# Tuning a minibinder against a bacterial DUF507 protein

The target, a bacterial DUF507 domain-containing protein: MRLTEDKVRRIAERLHDELAERGLLAYRDQPGQRPSDGRALRVKAIYDAIVADLKIEEEIDAEVERILATYSREIKGTERDILFRKHKEEVARKRGYIL

The starting design, a 94-residue minibinder: NLFGAGSRPLSPDARELVFFMKKQAEKAPYLSPRLRRRILAFLSEALRSGRIDLEVLARFREEAIEGMRAAGPVEEPEKALAAAMFFELERELQ

Predicted starting complex, target first:
Amino acid sequence: MRLTEDKVRRIAERLHDELAERGLLAYRDQPGQRPSDGRALRVKAIYDAIVADLKIEEEIDAEVERILATYSREIKGTERDILFRKHKEEVARKRGYIL
Amino acid sequence: NLFGAGSRPLSPDARELVFFMKKQAEKAPYLSPRLRRRILAFLSEALRSGRIDLEVLARFREEAIEGMRAAGPVEEPEKALAAAMFFELERELQ
């Protein structure tokens, strides 16, 4: 993952708190629910959304690996790096993903 | 640097945040079509040039927040990520 799990968690917490402080989040209080309970759920939702997006690049890399596996001979070293990047740019472009 | 003040190089971490922000901005319902287009163009140029203007970034942050206020609070916080990520990107660049 391009960002560490710990960093993504800290980002999710900060983003939630910035939104909440500005009154930009809507949620319903439940009887007996502490504010920290609702916060944890909303932070998890943000965390999961960030992780889901980062996994798109992992899927792109896996597709590029599959493409390289279709070559009739082993590609290695600098040539492999060049071909990997070329295919990654093509796959990312088809998906609208910015590298 | 007073000339070009506010321009910062994109670190690898900042580039990842910009990519993520573009994805969120494309689908954020609280951005007007014109604002969405302007934000996406700004972020794309930052990726192309490897540099980003902090004053312009802060201005877009405020415009995005104002769009959210006009649209009303969101129930699903992940839908607010386009606007919220400005805070993290600004922190990363300072």

The site on the target is mostly helical. Ile11, Leu15, Leu19, Ile46, Ala49 and Ile50 supply hydrophobic surface, accompanied by basic Lys7, Arg14, Arg22 and Arg42 and acidic Glu18, Asp53 and Glu57. Loop residues around Leu24 and Tyr97 extend the site.

Every structure and binding outcome here is a computed prediction, not a measurement. Each variant makes one mutation in the incumbent, the best design so far, and is compared with it.

## Lysine in place of Leu81

Problem: What does this mutation do to binding?

Solution: Predicted binding suffers. Leu81, in binder helix 4, rests against the target's Ile50. Lysine keeps that contact and adds a salt bridge to target Asp53, but the bridge probably cannot repay the cost of bringing a charge onto hydrophobic surface. Leucine stays.

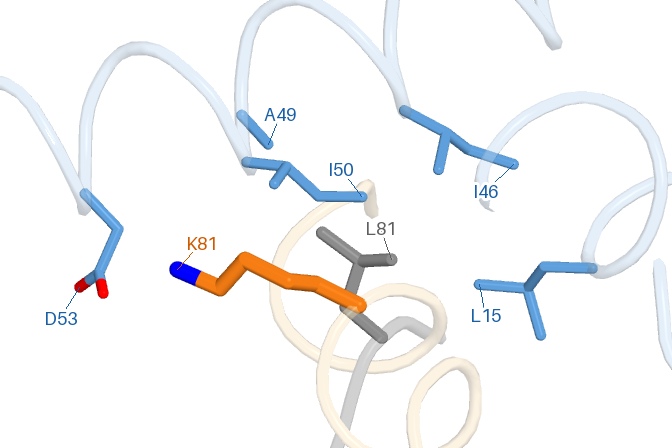
Lysine (orange) in place of Leu81 (gray), with target Leu15, Ile46, Ala49, Ile50 and Asp53 in blue. Only one of the repeated predictions is pictured each time, with dashes for its possible hydrogen bonds; the text follows the consensus of the predictions, so the two can differ.

## Tyrosine in place of Glu92

Problem: Is tyrosine harmful or helpful here?

Solution: Neither, the prediction suggests. Glu92, in binder helix 4, forms a salt bridge with target Lys7, which tyrosine only grazes. The bridge seems dispensable, as charge pairs competing with water often are. A tie leaves the incumbent unchanged.

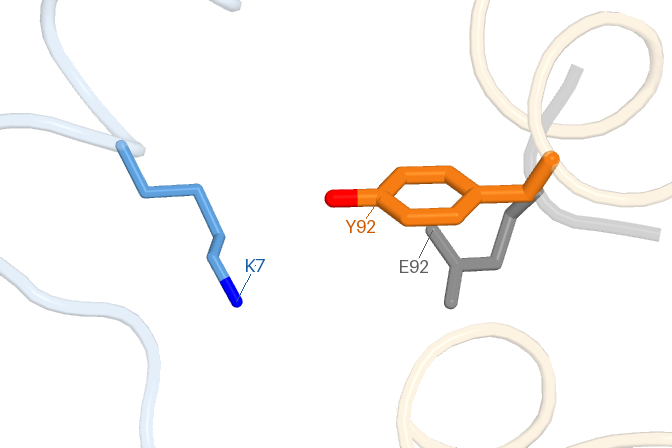
Tyrosine in place of Glu92, with target Lys7.

## Serine in place of Glu75

Problem: Does this variant improve on the incumbent?

Solution: No, its computed binding is on par. Glu75, in the binder loop before helix 4, lies against target Ala26. The shorter serine hardly reaches it, suggesting that this side-chain contact contributes little.

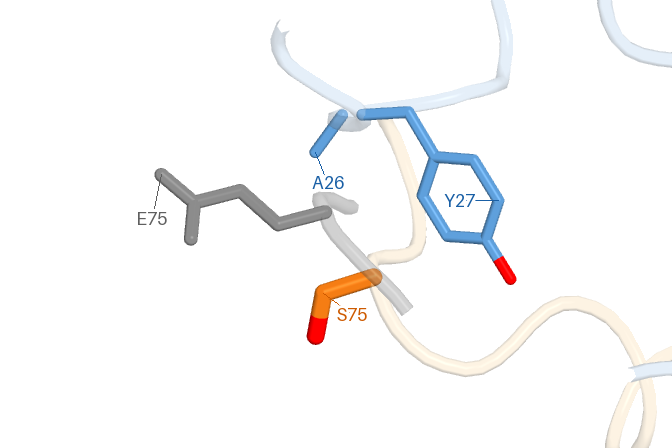
Serine in place of Glu75, with target Ala26 and Tyr27.

## Tyrosine in place of Phe87

Problem: Should this count as a gain-of-binding variant?

Solution: No, it is predicted to lose binding. Phe87, in binder helix 4, leans on target Glu18 and Arg22. Tyrosine stays against Glu18 and hydrogen-bonds to it and to the backbone of target Arg14, but leaves Arg22. Pulling the hydroxyl out of water may cost more than these bonds return.

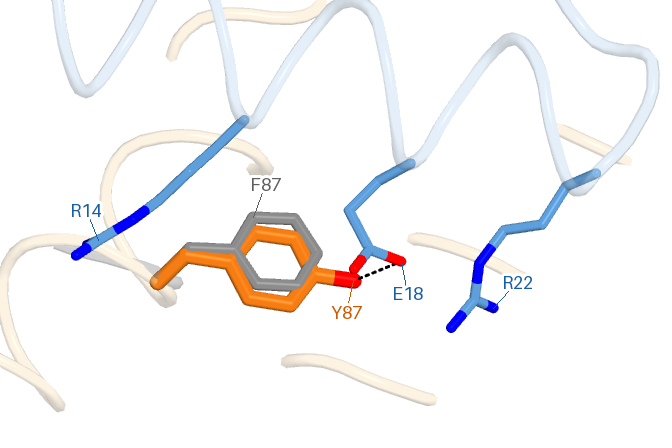
Tyrosine in place of Phe87, the old binder overlaid on the new pose, with target Arg14, Glu18 and Arg22.

## Glutamate in place of Phe87

Problem: How does this variant fare against the incumbent?

Solution: It fares worse in the prediction. The ring's packing against target Glu18 and Arg22 gives way to a salt bridge with target Arg14, while binder Asp13 settles against target Lys7. The new carboxylate also sits near Glu18, where repulsion is likely. As with tyrosine, a polar group seems costly here despite finding a partner.

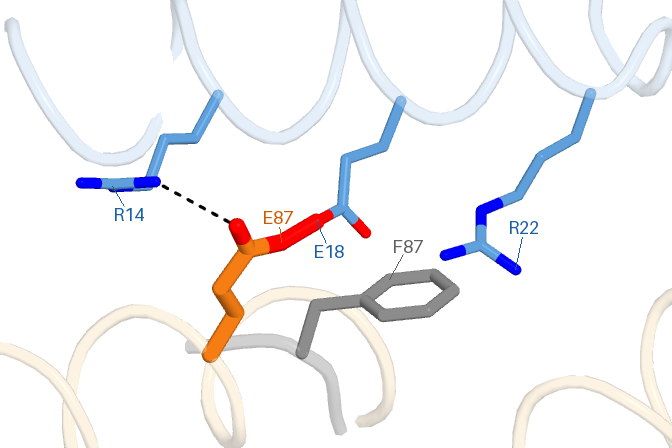
Glutamate in place of Phe87, with target Arg14, Glu18 and Arg22.

## Tyrosine in place of Phe19

Problem: Does binding survive this mutation intact?

Solution: Yes, modelled binding is about the same. Phe19, in binder helix 1, has no lasting contact with the target. Tyrosine's hydroxyl reaches target Glu57, but a hydrogen bond from an uncharged donor apparently offers little over water. Phenylalanine remains.

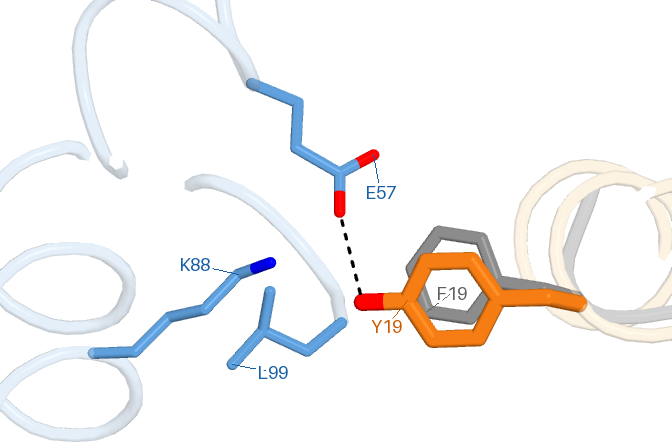
Tyrosine in place of Phe19, the old binder overlaid on the new pose, with target Glu57, Lys88 and Leu99.

## Phenylalanine in place of Arg15

Problem: What is the effect on binding?

Solution: Predicted binding is essentially unaltered. Neither arginine nor phenylalanine engages the target consistently from this spot in binder helix 1, which may be why trading a charge for a ring matters so little.

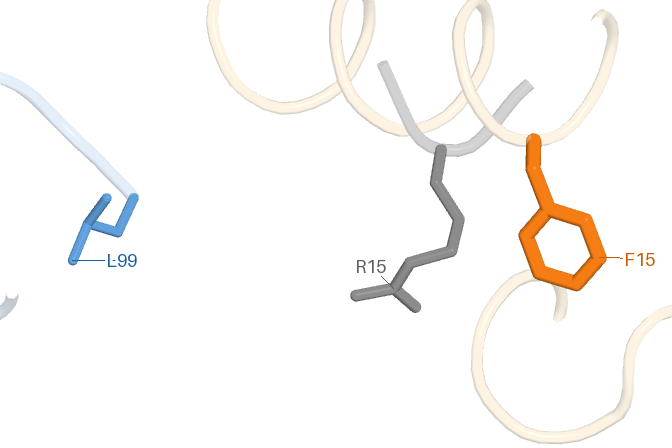
Phenylalanine in place of Arg15, with target Leu99.

## Tyrosine in place of Asp13

Problem: Does this mutation help or harm?

Solution: Neither, as modelled. Asp13, in binder helix 1, pairs with target Lys7. Tyrosine instead lies against target Leu3 and Lys7, and binder Glu92 loses its own bridge to that lysine. The added packing may offset the lost charge pairs, or neither may count for much.

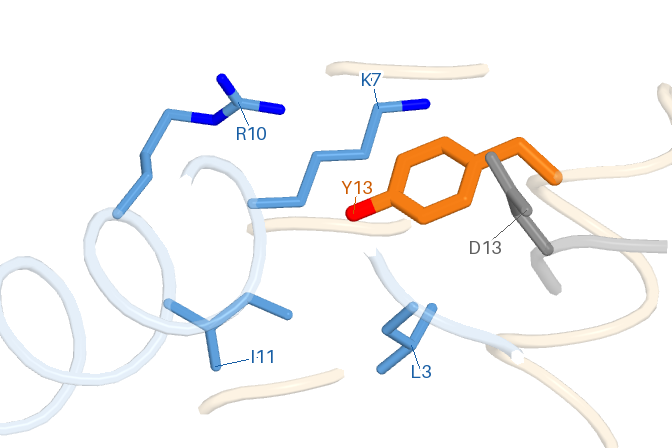
Tyrosine in place of Asp13, with target Leu3, Lys7, Arg10 and Ile11.

## Tyrosine in place of Glu78

Problem: Is this variant an improvement over the incumbent?

Solution: No, it is a predicted step backward. From binder helix 4, both glutamate and tyrosine touch target Ala49, and the variant adds packing between binder Asp13 and target Lys7. These contacts do not explain the decline.

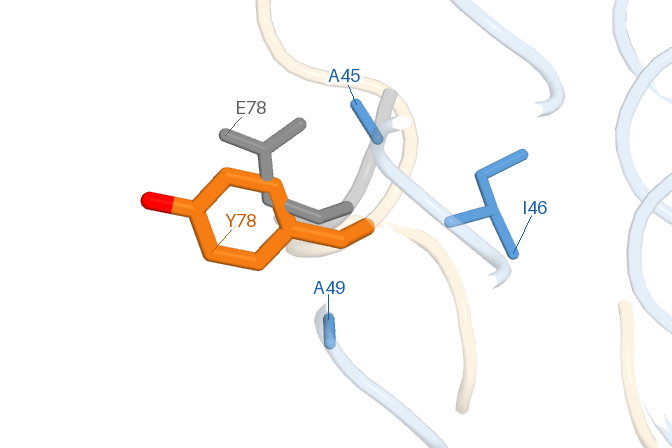
Tyrosine in place of Glu78, with target Ala45, Ile46 and Ala49.

## Tryptophan in place of Arg91

Problem: Does this variant gain binding?

Solution: No, the computed effect is neutral. Arg91, in binder helix 4, lies against target Arg14, putting positive charges close together. Tryptophan keeps the contact without the charge, so the tie suggests that any repulsion is mild.

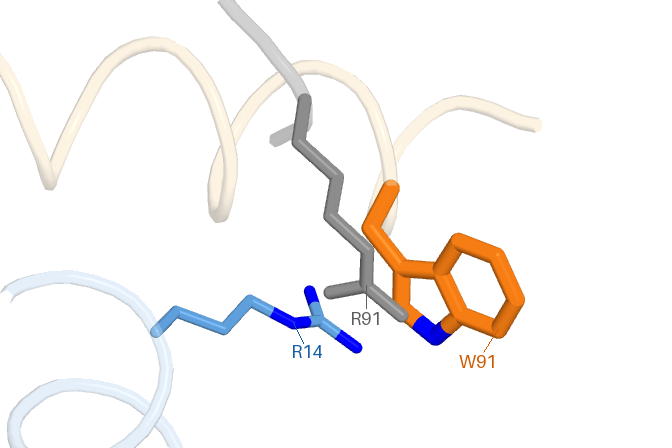
Tryptophan in place of Arg91, with target Arg14.

## Valine in place of Arg15

Problem: How does valine compare with the incumbent's arginine?

Solution: It fares about equally in the prediction. Like arginine, it finds no regular partner on the target, although binder Lys23 picks up a contact with target Ile98. With charged, aromatic and branched residues all tied, binder position 15 looks permissive.

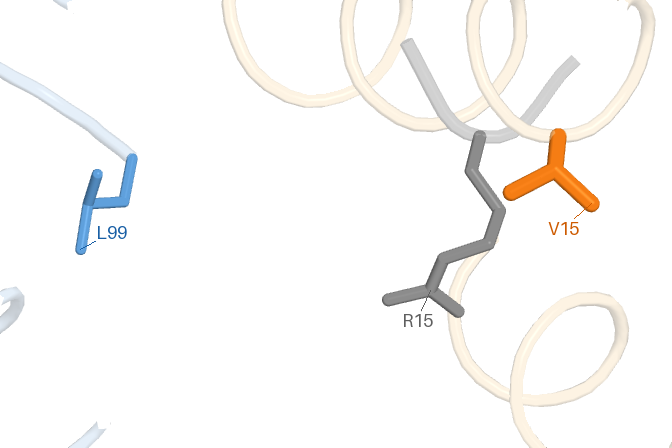
Valine in place of Arg15, with target Leu99.

## Arginine in place of Lys23

Problem: Does binding come through this mutation intact?

Solution: Yes, and it is predicted to improve. Lys23, in binder helix 1, rests on target Tyr97. Arginine packs against target Asp53, Tyr97 and Ile98, forms salt bridges with Asp53 and Glu57, and hydrogen-bonds to Tyr97. The charge is unchanged, so the benefit probably comes from the longer reach and the flat guanidinium group, which donates hydrogen bonds in several directions. This variant becomes the incumbent.

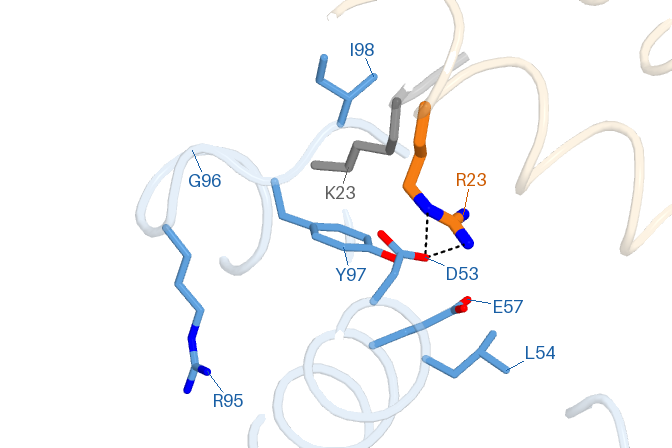
Arginine in place of Lys23, with target residues including Asp53, Glu57, Tyr97 and Ile98.

## Phenylalanine in place of Pro77

Problem: How does this mutation affect binding?

Solution: Unfavourably, according to the prediction. Pro77, early in binder helix 4, fits against target Arg42 and Ile46. Phenylalanine keeps Arg42 but exchanges Ile46 for target Leu25, while binder Glu78 and Ala80 lose touch with target Ala49 and Leu19, respectively. The bulky ring may prop this end of the helix away from the target.

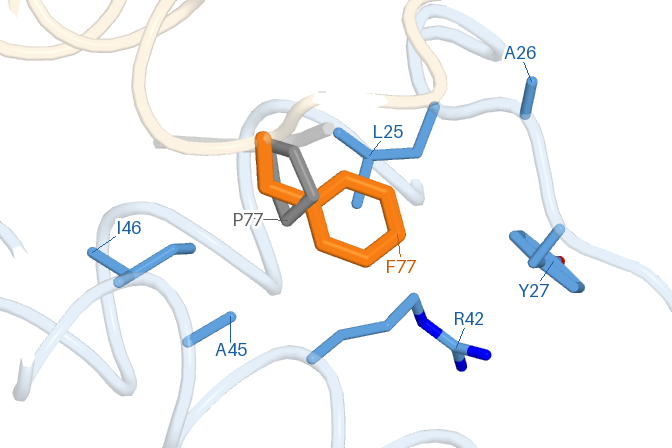
Phenylalanine in place of Pro77, with target residues including Leu25, Arg42 and Ile46.

## Leucine in place of Met68

Problem: Is leucine harmful or helpful here?

Solution: Helpful, the prediction suggests. Met68, in binder helix 3, touches target Leu19 and Leu24, whereas leucine touches only Leu24. Elsewhere, binder Arg69 gains packing against Leu24, binder Glu75 packs and forms a salt bridge with target Arg28, and binder Ala84 parts from target Leu15. The less flexible leucine may seat the neighbouring loop better, though its own contacts do not explain the gain. Leu68 joins Arg23 in the incumbent.

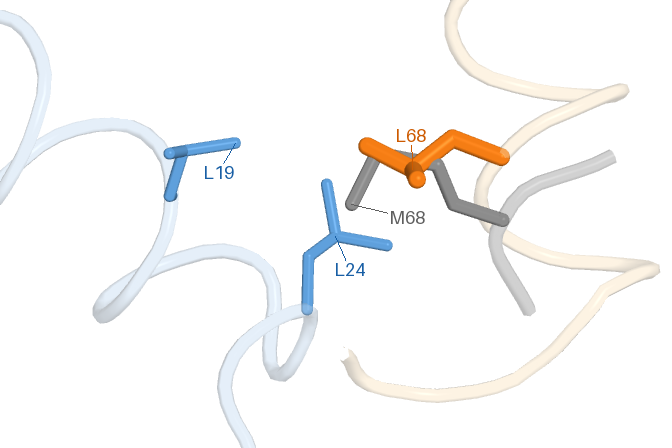
Leucine in place of Met68, with target Leu19 and Leu24.

## Valine in place of Met85

Problem: Does this variant improve on the incumbent?

Solution: No, computed binding declines. In the incumbent, Met85 extends from binder helix 4 to target Leu15 and Ile50. Valine holds neither and is presumably too short for this hydrophobic patch. Binder Ala84 regains target Leu15, while binder Glu75 loses its packing against target Arg28. Methionine stays.

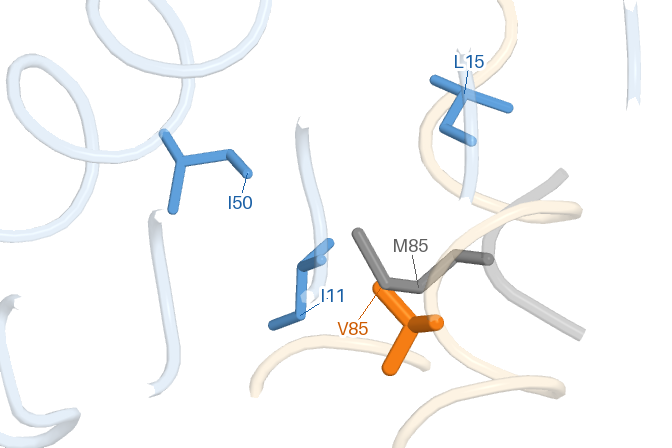
Valine in place of Met85, with target Ile11, Leu15 and Ile50.

## Arginine in place of Phe19

Problem: Should this count as a gain-of-binding variant?

Solution: Yes, and the predicted gain is large. Where Phe19 has no stable partner, arginine forms a salt bridge with target Glu57. Nearby in helix 1, binder Glu16 comes to rest on target Leu3. Tyrosine reaches the same glutamate without benefit in an earlier incumbent, so the positive charge is probably what matters. Arg19 is carried forward.

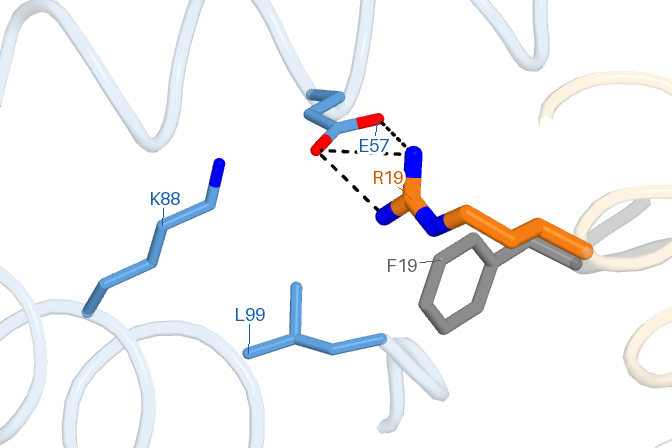
Arginine in place of Phe19, with target Glu57, Lys88 and Leu99.

## Lysine in place of Arg23

Problem: Does binding survive this mutation intact?

Solution: No, it is predicted to weaken. Like arginine in this incumbent, lysine packs against target Asp53, Tyr97 and Ile98, bridges to Asp53 and hydrogen-bonds to Tyr97. It lacks arginine's hydrogen bond to the Ile98 backbone. Target Ala49 also swaps binder Glu78 for Phe20, and binder Met85 loses target Ile11. Both comparisons at this position favour arginine, plausibly for its wider hydrogen bonding, and it stays.

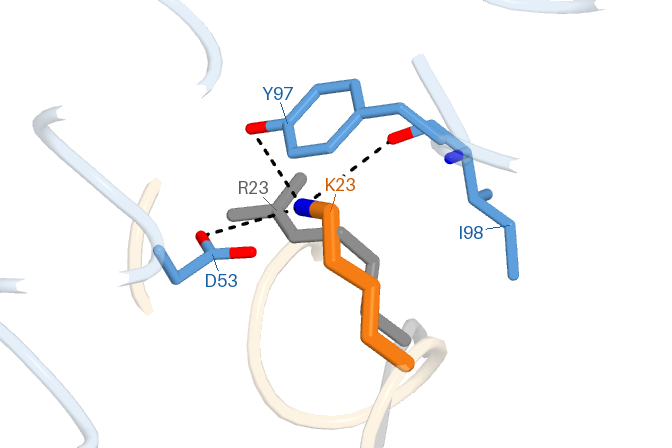
Lysine in place of Arg23, with target Asp53, Tyr97 and Ile98.

## Isoleucine in place of Val74

Problem: What does this mutation do to binding?

Solution: The modelled effect is neutral. Val74, in the binder's loop, makes backbone-to-backbone hydrogen bonds with target Leu24 and Ala26. Isoleucine preserves them, although binder Pro73 slips off target Leu25. A main-chain interaction probably cares little about an extra side-chain carbon. Valine remains.

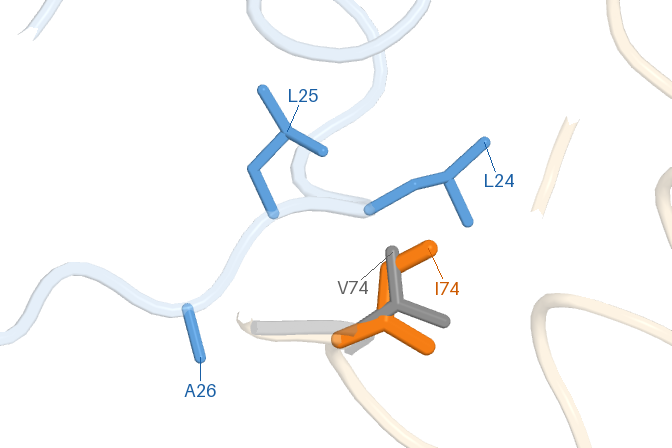
Isoleucine in place of Val74, with target Leu24, Leu25 and Ala26.

## Alanine in place of Phe87

Problem: Does this mutation help or harm?

Solution: Neither, going by the prediction. Alanine keeps the contact with target Glu18 and gives up target Arg22, which binder Ile65 now touches. The ring thus appears dispensable, suggesting that tyrosine and glutamate suffer more from their polar groups than from lost packing. The incumbent keeps Phe87.

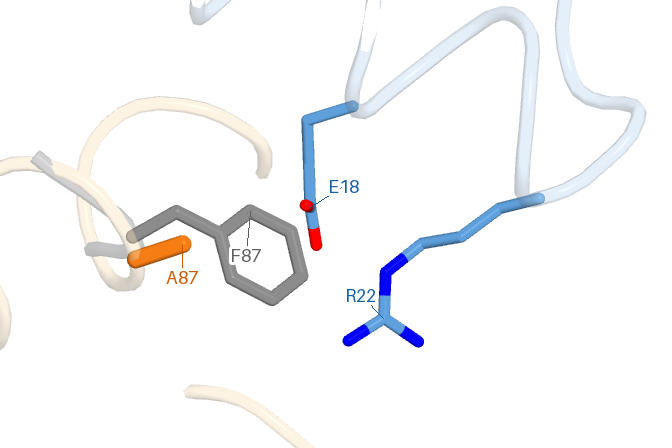
Alanine in place of Phe87, with target Glu18 and Arg22.

## The final design

The best design overall carries arginine in place of Phe19, arginine in place of Lys23 and leucine in place of Met68. It is predicted to bind far better than the start.

Its sequence: NLFGAGSRPLSPDARELVRFMKRQAEKAPYLSPRLRRRILAFLSEALRSGRIDLEVLARFREEAIEGLRAAGPVEEPEKALAAAMFFELERELQ

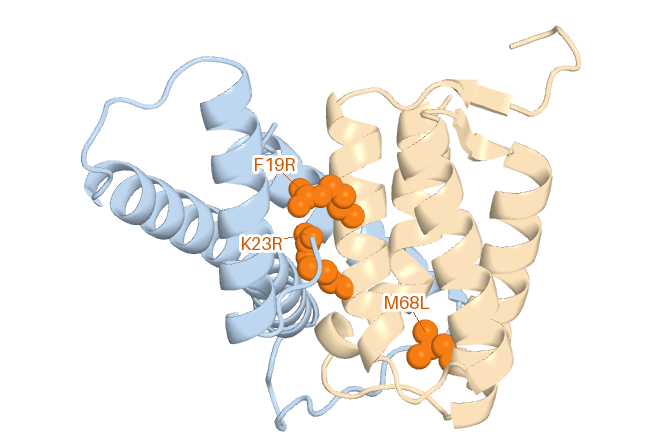
The final complex, with the target pale blue, the binder pale orange and side chains that differ from the start as orange spheres.

## What this target wants from a binder

In binder helix 1, the predictions favour arginines facing the target's acidic patch. Arg19 pairs with target Glu57, while Arg23 ties target Asp53 to Tyr97 and Ile98. Aromatic residues at binder position 19 and lysine at 23 do less well.

Against the hydrophobic surface, they favour nonpolar binder side chains of suitable size: leucine at 68, compact proline at 77, leucine over lysine at 81, and a methionine at 85 long enough to reach target Ile11, Leu15 and Ile50. Binder position 74 holds the target's loop through its backbone and accepts valine or isoleucine, while 87 accepts phenylalanine or alanine. Binder positions 13, 15, 75, 91 and 92 tolerate the mutations tried.

The predictions argue against aromatic residues at binder positions 77 and 78, a short branched residue at 85, and polar groups at 81 or 87. A new salt bridge accompanies a large predicted gain at 19 but losses at 81 and 87, so its worth appears to depend on the residues around it.